The binder covered a tyrosine-rich loop of the gammaproteobacterial flagellar protein FlhE, the strand that follows it, and parts of neighbouring loops. All structures and binding effects described here were predicted by computation, and none is an experimental finding.

Target sequence: MKTLISAILICFSSFALATDASWEKSRVGYTIYYSGGYAETPFNDLNVPRYGTSITNVTWDYNELPATNTIVKLCYQKQYSHSNYECIDITGAPQGNSDSFNGLDARGTFQLYMRAFGDNFPIYSTQRLPDTVRVDYNF

Starting minibinder sequence: QLREMMRQLRRDPRAYRQFQQFYRDYQDQSRRYNYNNNDDDDDDYYLRIGGYDEDEDELVYLEGADGPPMPKRAMIEMIKSFMKLYNQQ

Modelled complex:
């Protein structure tokens, strides 16, 4: 008489539990002194853990410059880097979000690049409204 | 075109002095920043401002002023920007 013993296989699913977090900063951009000029505004959060973070979404809300033509880019700089690693063109999209930076370190710096052309320069920082960058991440 | 613009500026010493300050304010905005809060880190982070491609344009200096050169087209546009403000006073 063969006894069939049903072994209940307890699968240990070792989920590395990710913690969802975010940072958000609002900053007034810098003066653009002449037509065809640009300025970049940096956004980061030094409270983010130095290692082990991964971006899951980036959201922006910028204000259009009082100019006839503009170019707006959102660029990522790795920690301790002066170079733009990856940029997206967000011209004409003052509010939006993107997964283009997903998987990158959440402690890196986002540069909000704005270039403008026209007849009414400078565009003074004191005349500008704050722009906002929000970074969702896990660790 | 830049020579003629500079000649016009120099004919008005008040305008020229105010332009020198305008130019200095531009340079001061590009002053290095340390936006890394690491006290042991001496890295220079510059606020990046600019406009025209240095590789595709002649670099020029403002006569009588200290500072790095800038693309010729950028200087022309800066003088235009200044003169518009100055003439509105």
């Amino acid at each position: 008489m063969k006894t069939l013993i049903s072994a209940i296989l307890i699968c240990f699913s070792s989920f590395a539990l990710a913690t969802d977090a975010s940072w958000e900063k609002s900053r007034v951009g810098y003066t653009i002194y002449y037509s065809g000029g640009y300025a970049e505004t940096p956004f980061n959060d030094l409270n983010v853990p130095r290692y082990g973070t991964s971006i899951t979404n980036v959201t922006w809300d910028y204000n259009e410059l009082p100019a006839t033509n503009t170019i707006v880019k959102l660029c990522y700089q790795k920690q301790y880097s002066h170079s733009n690693y990856e940029c997206i063109d967000i011209t004409g999209a003052p509010q939006g979000n993107s997964d283009s930076f997903n998987g990158l370190d959440a402690r890196g710096t986002f540069q909000l690049y704005m270039r403008a052309f026209g007849d009414n320069f400078p565009i003074y920082s004191t005349q500008r409204l704050p722009d906002t960058v929000r970074v969702d991440y896990n660790f | 075109q830049l020579r003629e613009m500079m000649r016009q500026l120099r004919r008005d010493p008040r305008a020229y002095r105010q332009f020198q300050q305008f130019y200095r304010d531009y340079q001061d905005q590009s002053r290095r920043y340390n936006y890394n809060n690491n006290d042991d880190d001496d890295d220079d982070y510059y606020l990046r401002i600019g406009g025209y491609d240095e590789d595709e344009d002649e670099l020029v200096y403002l006569e009588g002023a200290d500072g790095p050169p800038m693309p010729k087209r950028a200087m022309i546009e800066m003088i235009k920007s200044f003169m518009k403000l100055y003439n509105q006073q």

In the starting design, the binder's second and third helices gathered around target Tyr33 and Tyr34, and the third reached the target loop from Asp119 to Pro122. The long binder loop between these helices ran along target Tyr38 to Glu40. Each step changed the current lead, initially this design, and was compared with it.

Step 1 tested Asn36→Trp, and the predicted verdict was an equivalent binder. Asn36, in the binder's long loop, had only grazed target Leu46. The larger indole rested against target Arg27 and Pro42, but binder Leu47 lost contact with target Tyr30, which may have offset any gain. The change was not kept.

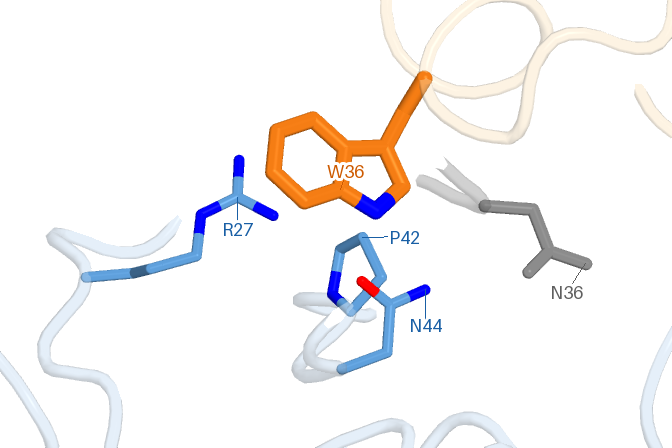
Asn36→Trp near target Arg27, Pro42 and Asn44, with the old side chain in gray, the new one in orange and target residues in blue. Only one of the repeated predictions is pictured each time, with dashes for its possible hydrogen bonds; some don't hold up in repeat predictions, and the text doesn't count them.

In step 2, the binder with Ala74→His was predicted to be a weaker hit than the current lead. Ala74, on the third helix, lay against target Tyr34. Histidine kept that contact and added a hydrogen bond, yet the binder's long loop lost its packing on target Tyr30, Ala39 and His82. The bulkier ring probably fitted poorly here, and alanine stayed.

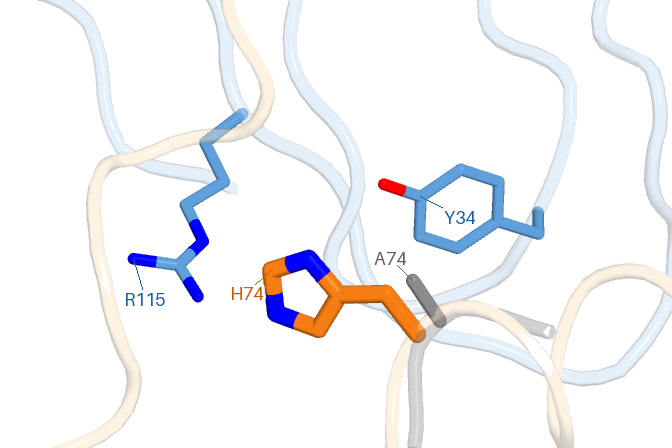
Ala74→His with target Tyr34 and Arg115.

With Lys84→Glu/Leu85→Glu in step 3, engagement was expected to be severely impaired. On the third helix, Lys84 had hydrogen-bonded to target Asn120 and the backbone of Asp119, while Leu85 covered Pro122. The variant could not be placed reliably. Glutamates would bring negative charge near target Asp119 and remove a nonpolar partner for the proline, although the two effects were not separated.

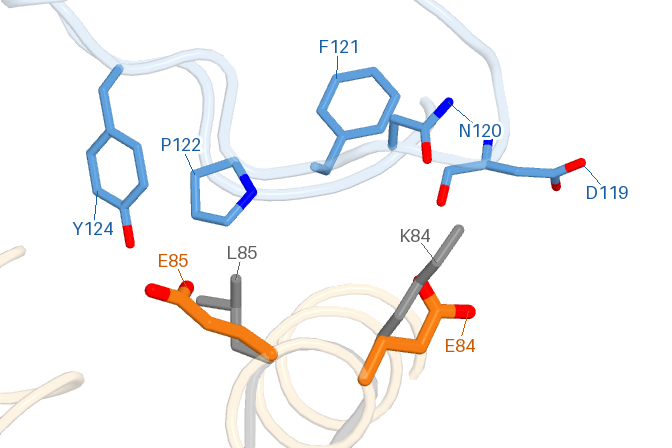
Lys84→Glu/Leu85→Glu overlaid on the earlier pose, with target Asp119, Asn120, Phe121, Pro122 and Tyr124.

For Asn36→Asp/Lys84→Leu in step 4, the predicted verdict was a much impaired binder. Again no dependable binding arrangement emerged. Neither leucine nor glutamate can donate the side-chain hydrogen bonds that binder Lys84 made, which suggested a shared cause with step 3. However, Lys84 was never changed alone, and the added acid at loop position 36 may have contributed.

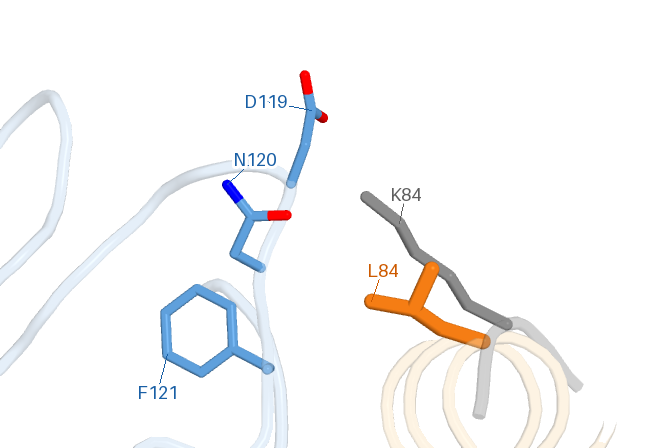
Lys84→Leu overlaid on the earlier pose, with target Asp119, Asn120 and Phe121.

In step 5, the binder with Leu47→Val was a stronger predicted hit and became the current lead. Both side chains packed from the long loop onto target Tyr30. Binder Asp42 gained a salt bridge to target Lys25, while binder Asp25 lost its backbone hydrogen bond to target Tyr33 and binder Tyr45 left target His82. Valine favors an extended backbone and may have suited the approach to the target strand, but the contacts alone did not explain the gain.

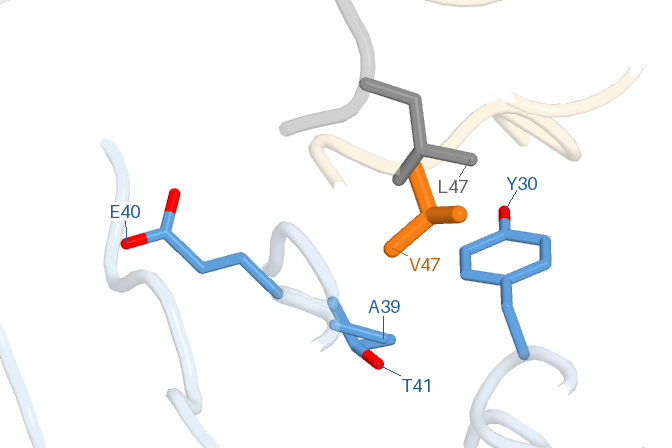
Leu47→Val with target Tyr30, Ala39, Glu40 and Thr41.

When the binder took on Tyr33→Trp/Glu77→Lys in step 6, its modelled engagement fell sharply. Tryptophan brought a previously unengaged loop position onto target Tyr30, and lysine on the third helix lay against target Tyr34 as glutamate had. However, binder Tyr26 lost its hydrogen bond to target Tyr34, Lys84 lost its bond to target Asn120, and the salt bridge to target Lys25 disappeared. Either the added bulk or the charge reversal could have been responsible.

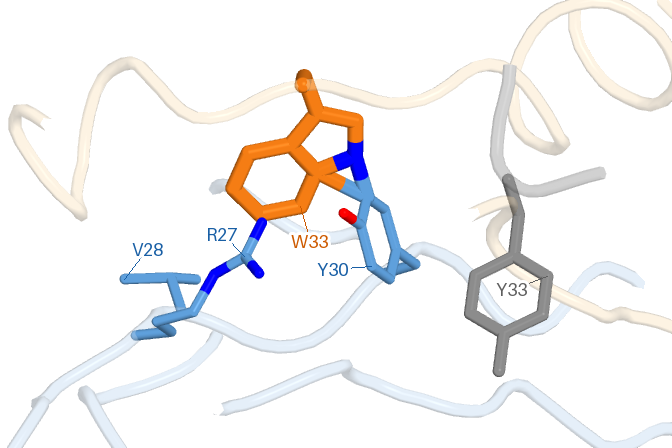
Binder Tyr33→Trp with target Arg27, Val28 and Tyr30.

Step 7 tested Gly50→Phe/Gly51→Phe, and the predicted verdict was a severely impaired binder. The backbone of binder Gly50 had hydrogen-bonded to target Tyr34 and Tyr38, with Gly51 skimming the same stretch. No reliable placement was found for the variant. Such a close backbone approach probably left no room for two aromatic rings.

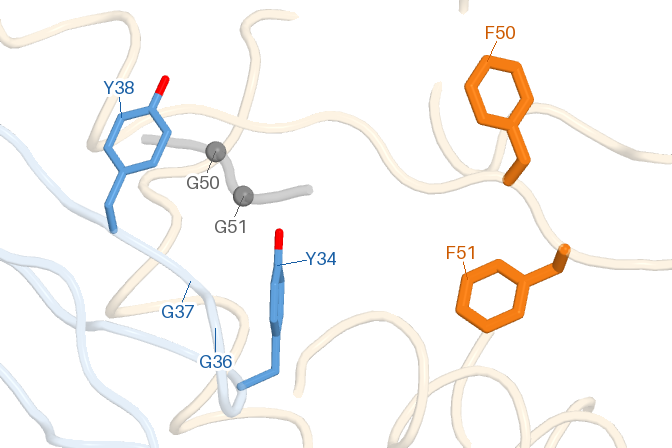
Gly50→Phe/Gly51→Phe overlaid on the earlier pose, with target Tyr34, Gly36, Gly37 and Tyr38.

In step 8, the binder with Gly50→Thr was a weaker predicted hit than the current lead. Threonine kept the backbone bond to target Tyr34 but lost the one to Tyr38, and the binder shifted. Binder Arg48 gave up its backbone pairing and packing with target Glu40 and bonded to Tyr38 instead. Even a modest side chain thus appeared to disturb the alignment along the strand, and glycine was retained.

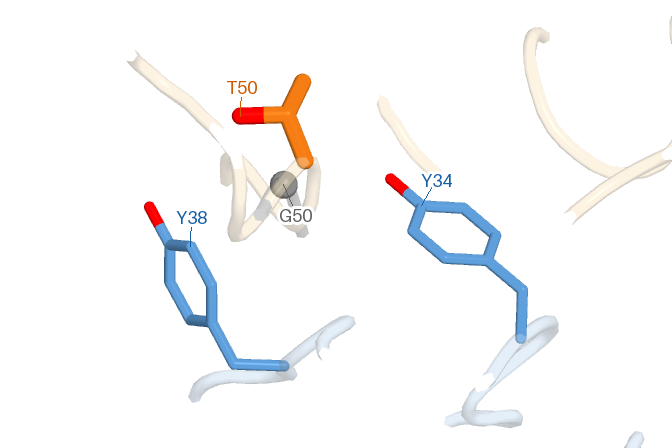
Gly50→Thr with target Tyr34 and Tyr38.

With Gln21→Arg/Ile49→Gln in step 9, engagement was predicted to be enhanced, and both changes entered the current lead. Position 21, on the second helix, had no persistent target contact before or after. In the long loop, Gln49 packed on target Ala39 as isoleucine had, so a polar side chain was tolerated there. Binder Arg48 gained a hydrogen bond to target Asn84, while Asp42 lost its salt bridge to target Lys25. Neither change was tested alone, so the source of the benefit remained unresolved.

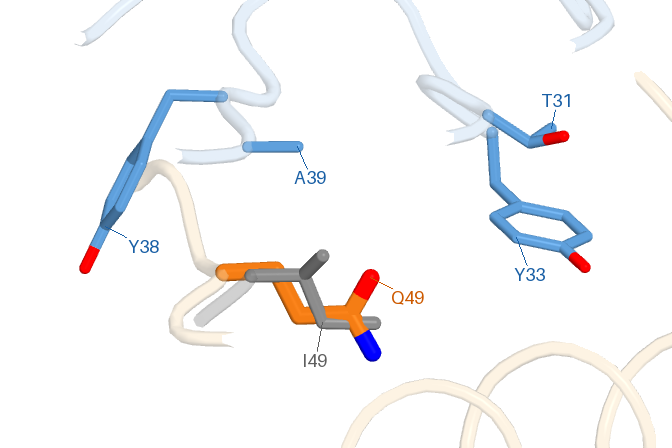
Ile49→Gln with target Thr31, Tyr33, Tyr38 and Ala39.

For Met78→Leu in step 10, the predicted verdict was an equivalent binder. Methionine on the third helix packed against target Tyr34, and leucine reached both Tyr33 and Tyr34. Either hydrophobic side chain seemed adequate beside these rings, and methionine stayed.

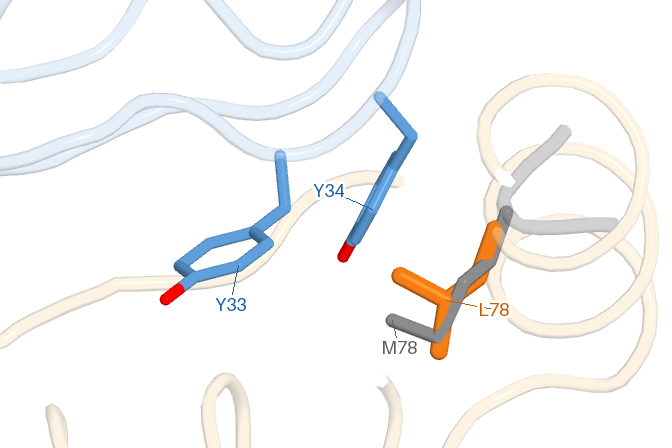
Met78→Leu with target Tyr33 and Tyr34.

In step 11, the binder with Asp28→Glu/Asn87→Gln was modelled as a comparable hit. These changes, on the second and third helices respectively, lengthened each side chain without altering its chemistry. Neither position engaged the target before or after, and the pair was not adopted.

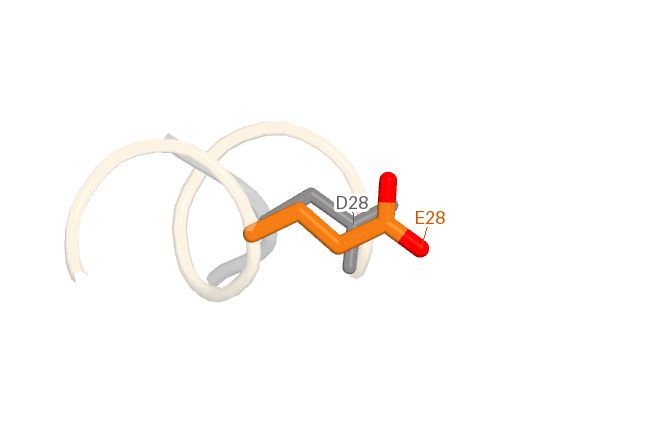
Asp28→Glu, with no target residue close enough to be drawn.

With Asp44→Glu in step 12, engagement was expected to be preserved. This binder loop position kept its negative charge, and neither acid found a lasting partner on the target. The current lead stood.

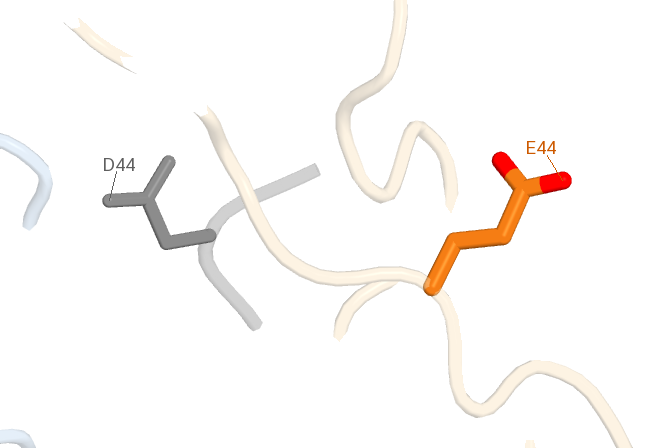
Asp44→Glu, with no target residue close enough to be drawn.

Step 13 tested Asp39→Asn, and the predicted verdict was an equivalent binder. The aspartate, part of an acidic run in the binder's long loop, had no stable target contact, and asparagine only brushed target Leu46. This particular charge appeared dispensable, but the change was not kept.

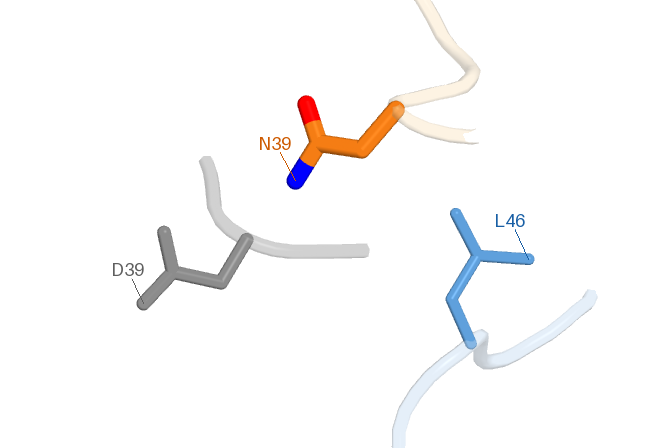
Asp39→Asn with target Leu46.

In step 14, the binder with Gln29→Lys/Asp42→Ser was a weaker predicted hit and was set aside. Gln29, on the second helix, had packed on target Tyr30 and hydrogen-bonded to the backbone of Thr31, whereas lysine merely grazed target Tyr33. Serine abolished the salt bridge from the binder loop to target Arg27. The binder shifted, and new contacts elsewhere came with the loss of the Arg48 bond to target Asn84. Both changes removed polar interactions, so either could have accounted for the decline.

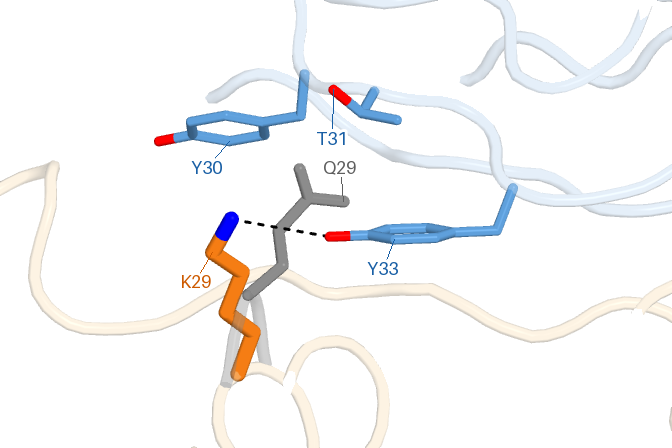
Gln29→Lys with target Tyr30, Thr31 and Tyr33.

When the binder took on Phe22→Tyr/Asp44→Glu in step 15, its predicted engagement was preserved. Tyrosine on the second helix kept the packing against target Tyr33 and Pro122 and added a hydrogen bond to the Tyr33 backbone. Binder Ser81 lost its own bond to that backbone, while Lys84 lost its bond to target Asn120 and Leu85 left Pro122. Glu44 only skimmed target His82. The hydroxyl seemed to trade one interaction for others, and neither change was kept.

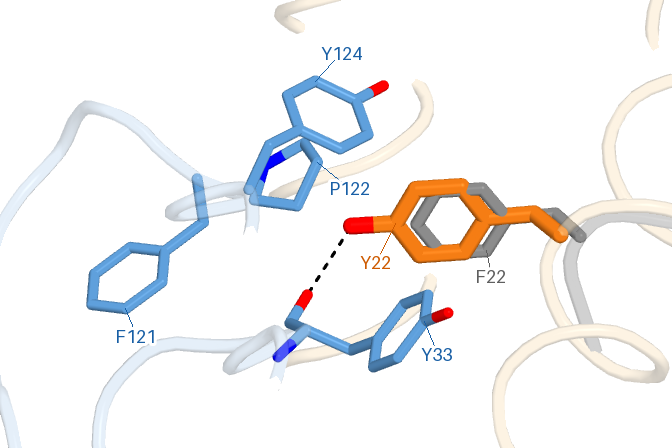
Phe22→Tyr with target Tyr33, Phe121, Pro122 and Tyr124.

For Asp39→Asn/Met78→Leu in step 16, the predicted verdict was an equivalent binder. Leu78 again lay against target Tyr33 and Tyr34, while Asn39 stayed clear of the target. Two individually neutral changes remained neutral together, and the current lead was unchanged.

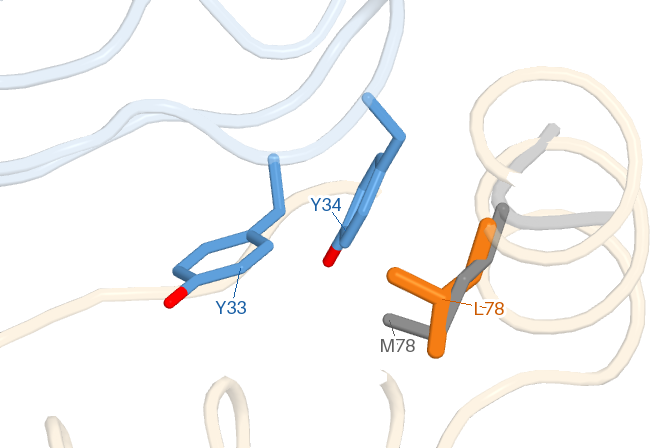
Met78→Leu, from the combined variant, with target Tyr33 and Tyr34.

In step 17, the binder with Tyr26→His was a far weaker predicted hit. Tyr26, on the second helix, had packed on target Tyr33 and Tyr34 and hydrogen-bonded to the latter. With histidine, the binder could not be positioned reliably. The smaller, more polar ring probably could not supply both the aromatic surface and the reach of the tyrosine hydroxyl.

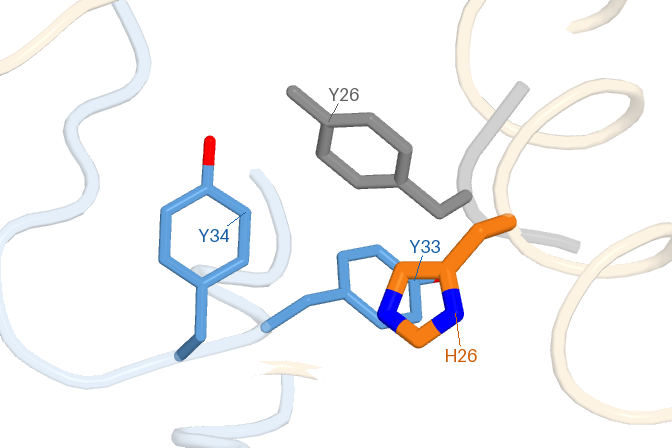
Tyr26→His overlaid on the earlier pose, with target Tyr33 and Tyr34.

With Arg24→Gln in step 18, engagement was expected to be preserved. Neither side chain at this second-helix position made sustained contact with the target, which probably explained why removing the charge mattered little. Arginine stayed.

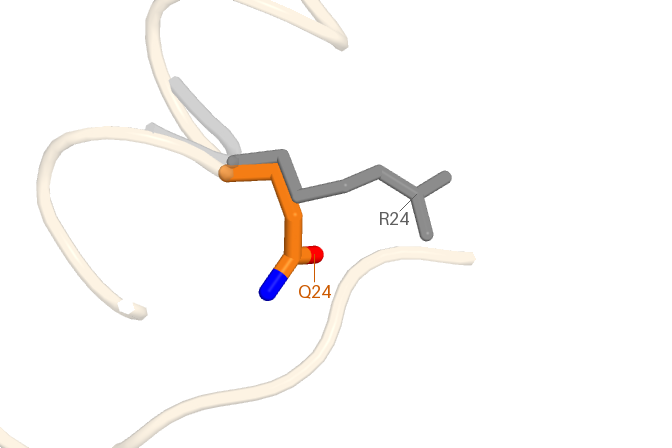
Arg24→Gln, with no target residue close enough to be drawn.

Step 19 tested Asn87→Gln alone, and the predicted verdict was an equivalent binder. Neither amide reached the target from the end of the third helix. A distant salt bridge appeared between binder Asp40 and target Arg50 without evident benefit, and the change was not adopted.

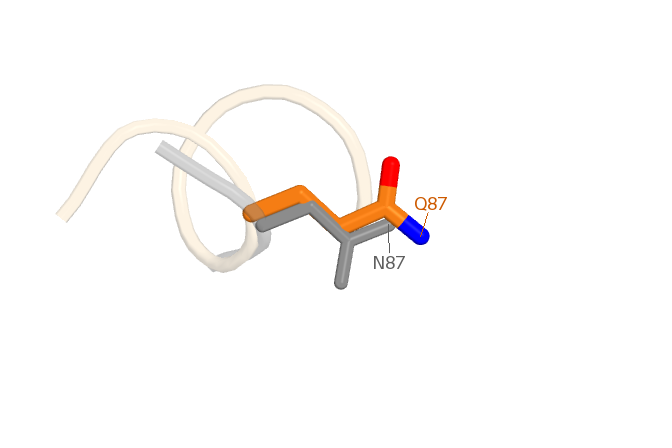
Asn87→Gln, with no target residue close enough to be drawn.

The best design overall was the lead from step 9, carrying Gln21→Arg/Leu47→Val/Ile49→Gln. It was predicted to bind better than the starting design, and its interface was modelled with confidence.

Final binder sequence: QLREMMRQLRRDPRAYRQFQRFYRDYQDQSRRYNYNNNDDDDDDYYVRQGGYDEDEDELVYLEGADGPPMPKRAMIEMIKSFMKLYNQQ

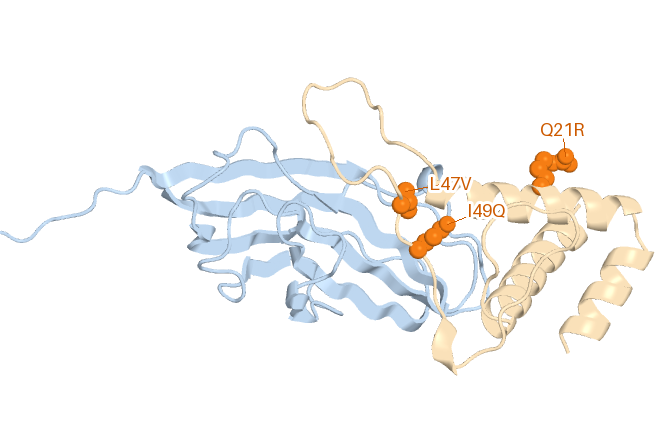
The whole final complex, with the target in pale blue, the binder in pale orange and side chains that differ from the start as orange spheres.

The predictions favored a binder that enclosed target Tyr33 and Tyr34. This meant tyrosine at binder position 26, an aromatic ring at 22, a small residue at 74, and methionine or leucine at 78, with Tyr52, Met70 and Glu77 completing the packing around target Tyr34. Along the target strand, they favored glycine at binder position 50, valine over leucine at 47, and an arrangement in which Arg48 paired with target Glu40 through both backbone and side chain.

At the margins, paired changes gave less direct support for keeping binder Lys84 and Leu85 against target Asp119 to Pro122, Gln29 against target Tyr30 and Thr31, and Asp42 near target Arg27. Conservative changes at binder positions 24, 28, 39, 44 and 87 made little difference. The predictions disfavored added bulk at the binder's glycine pair, histidine at 26 or 74, tryptophan at 33 combined with lysine at 77, and paired acids facing the target's Asp119 loop. An extra contact at the changed residue brought no predicted benefit when existing contacts were lost elsewhere.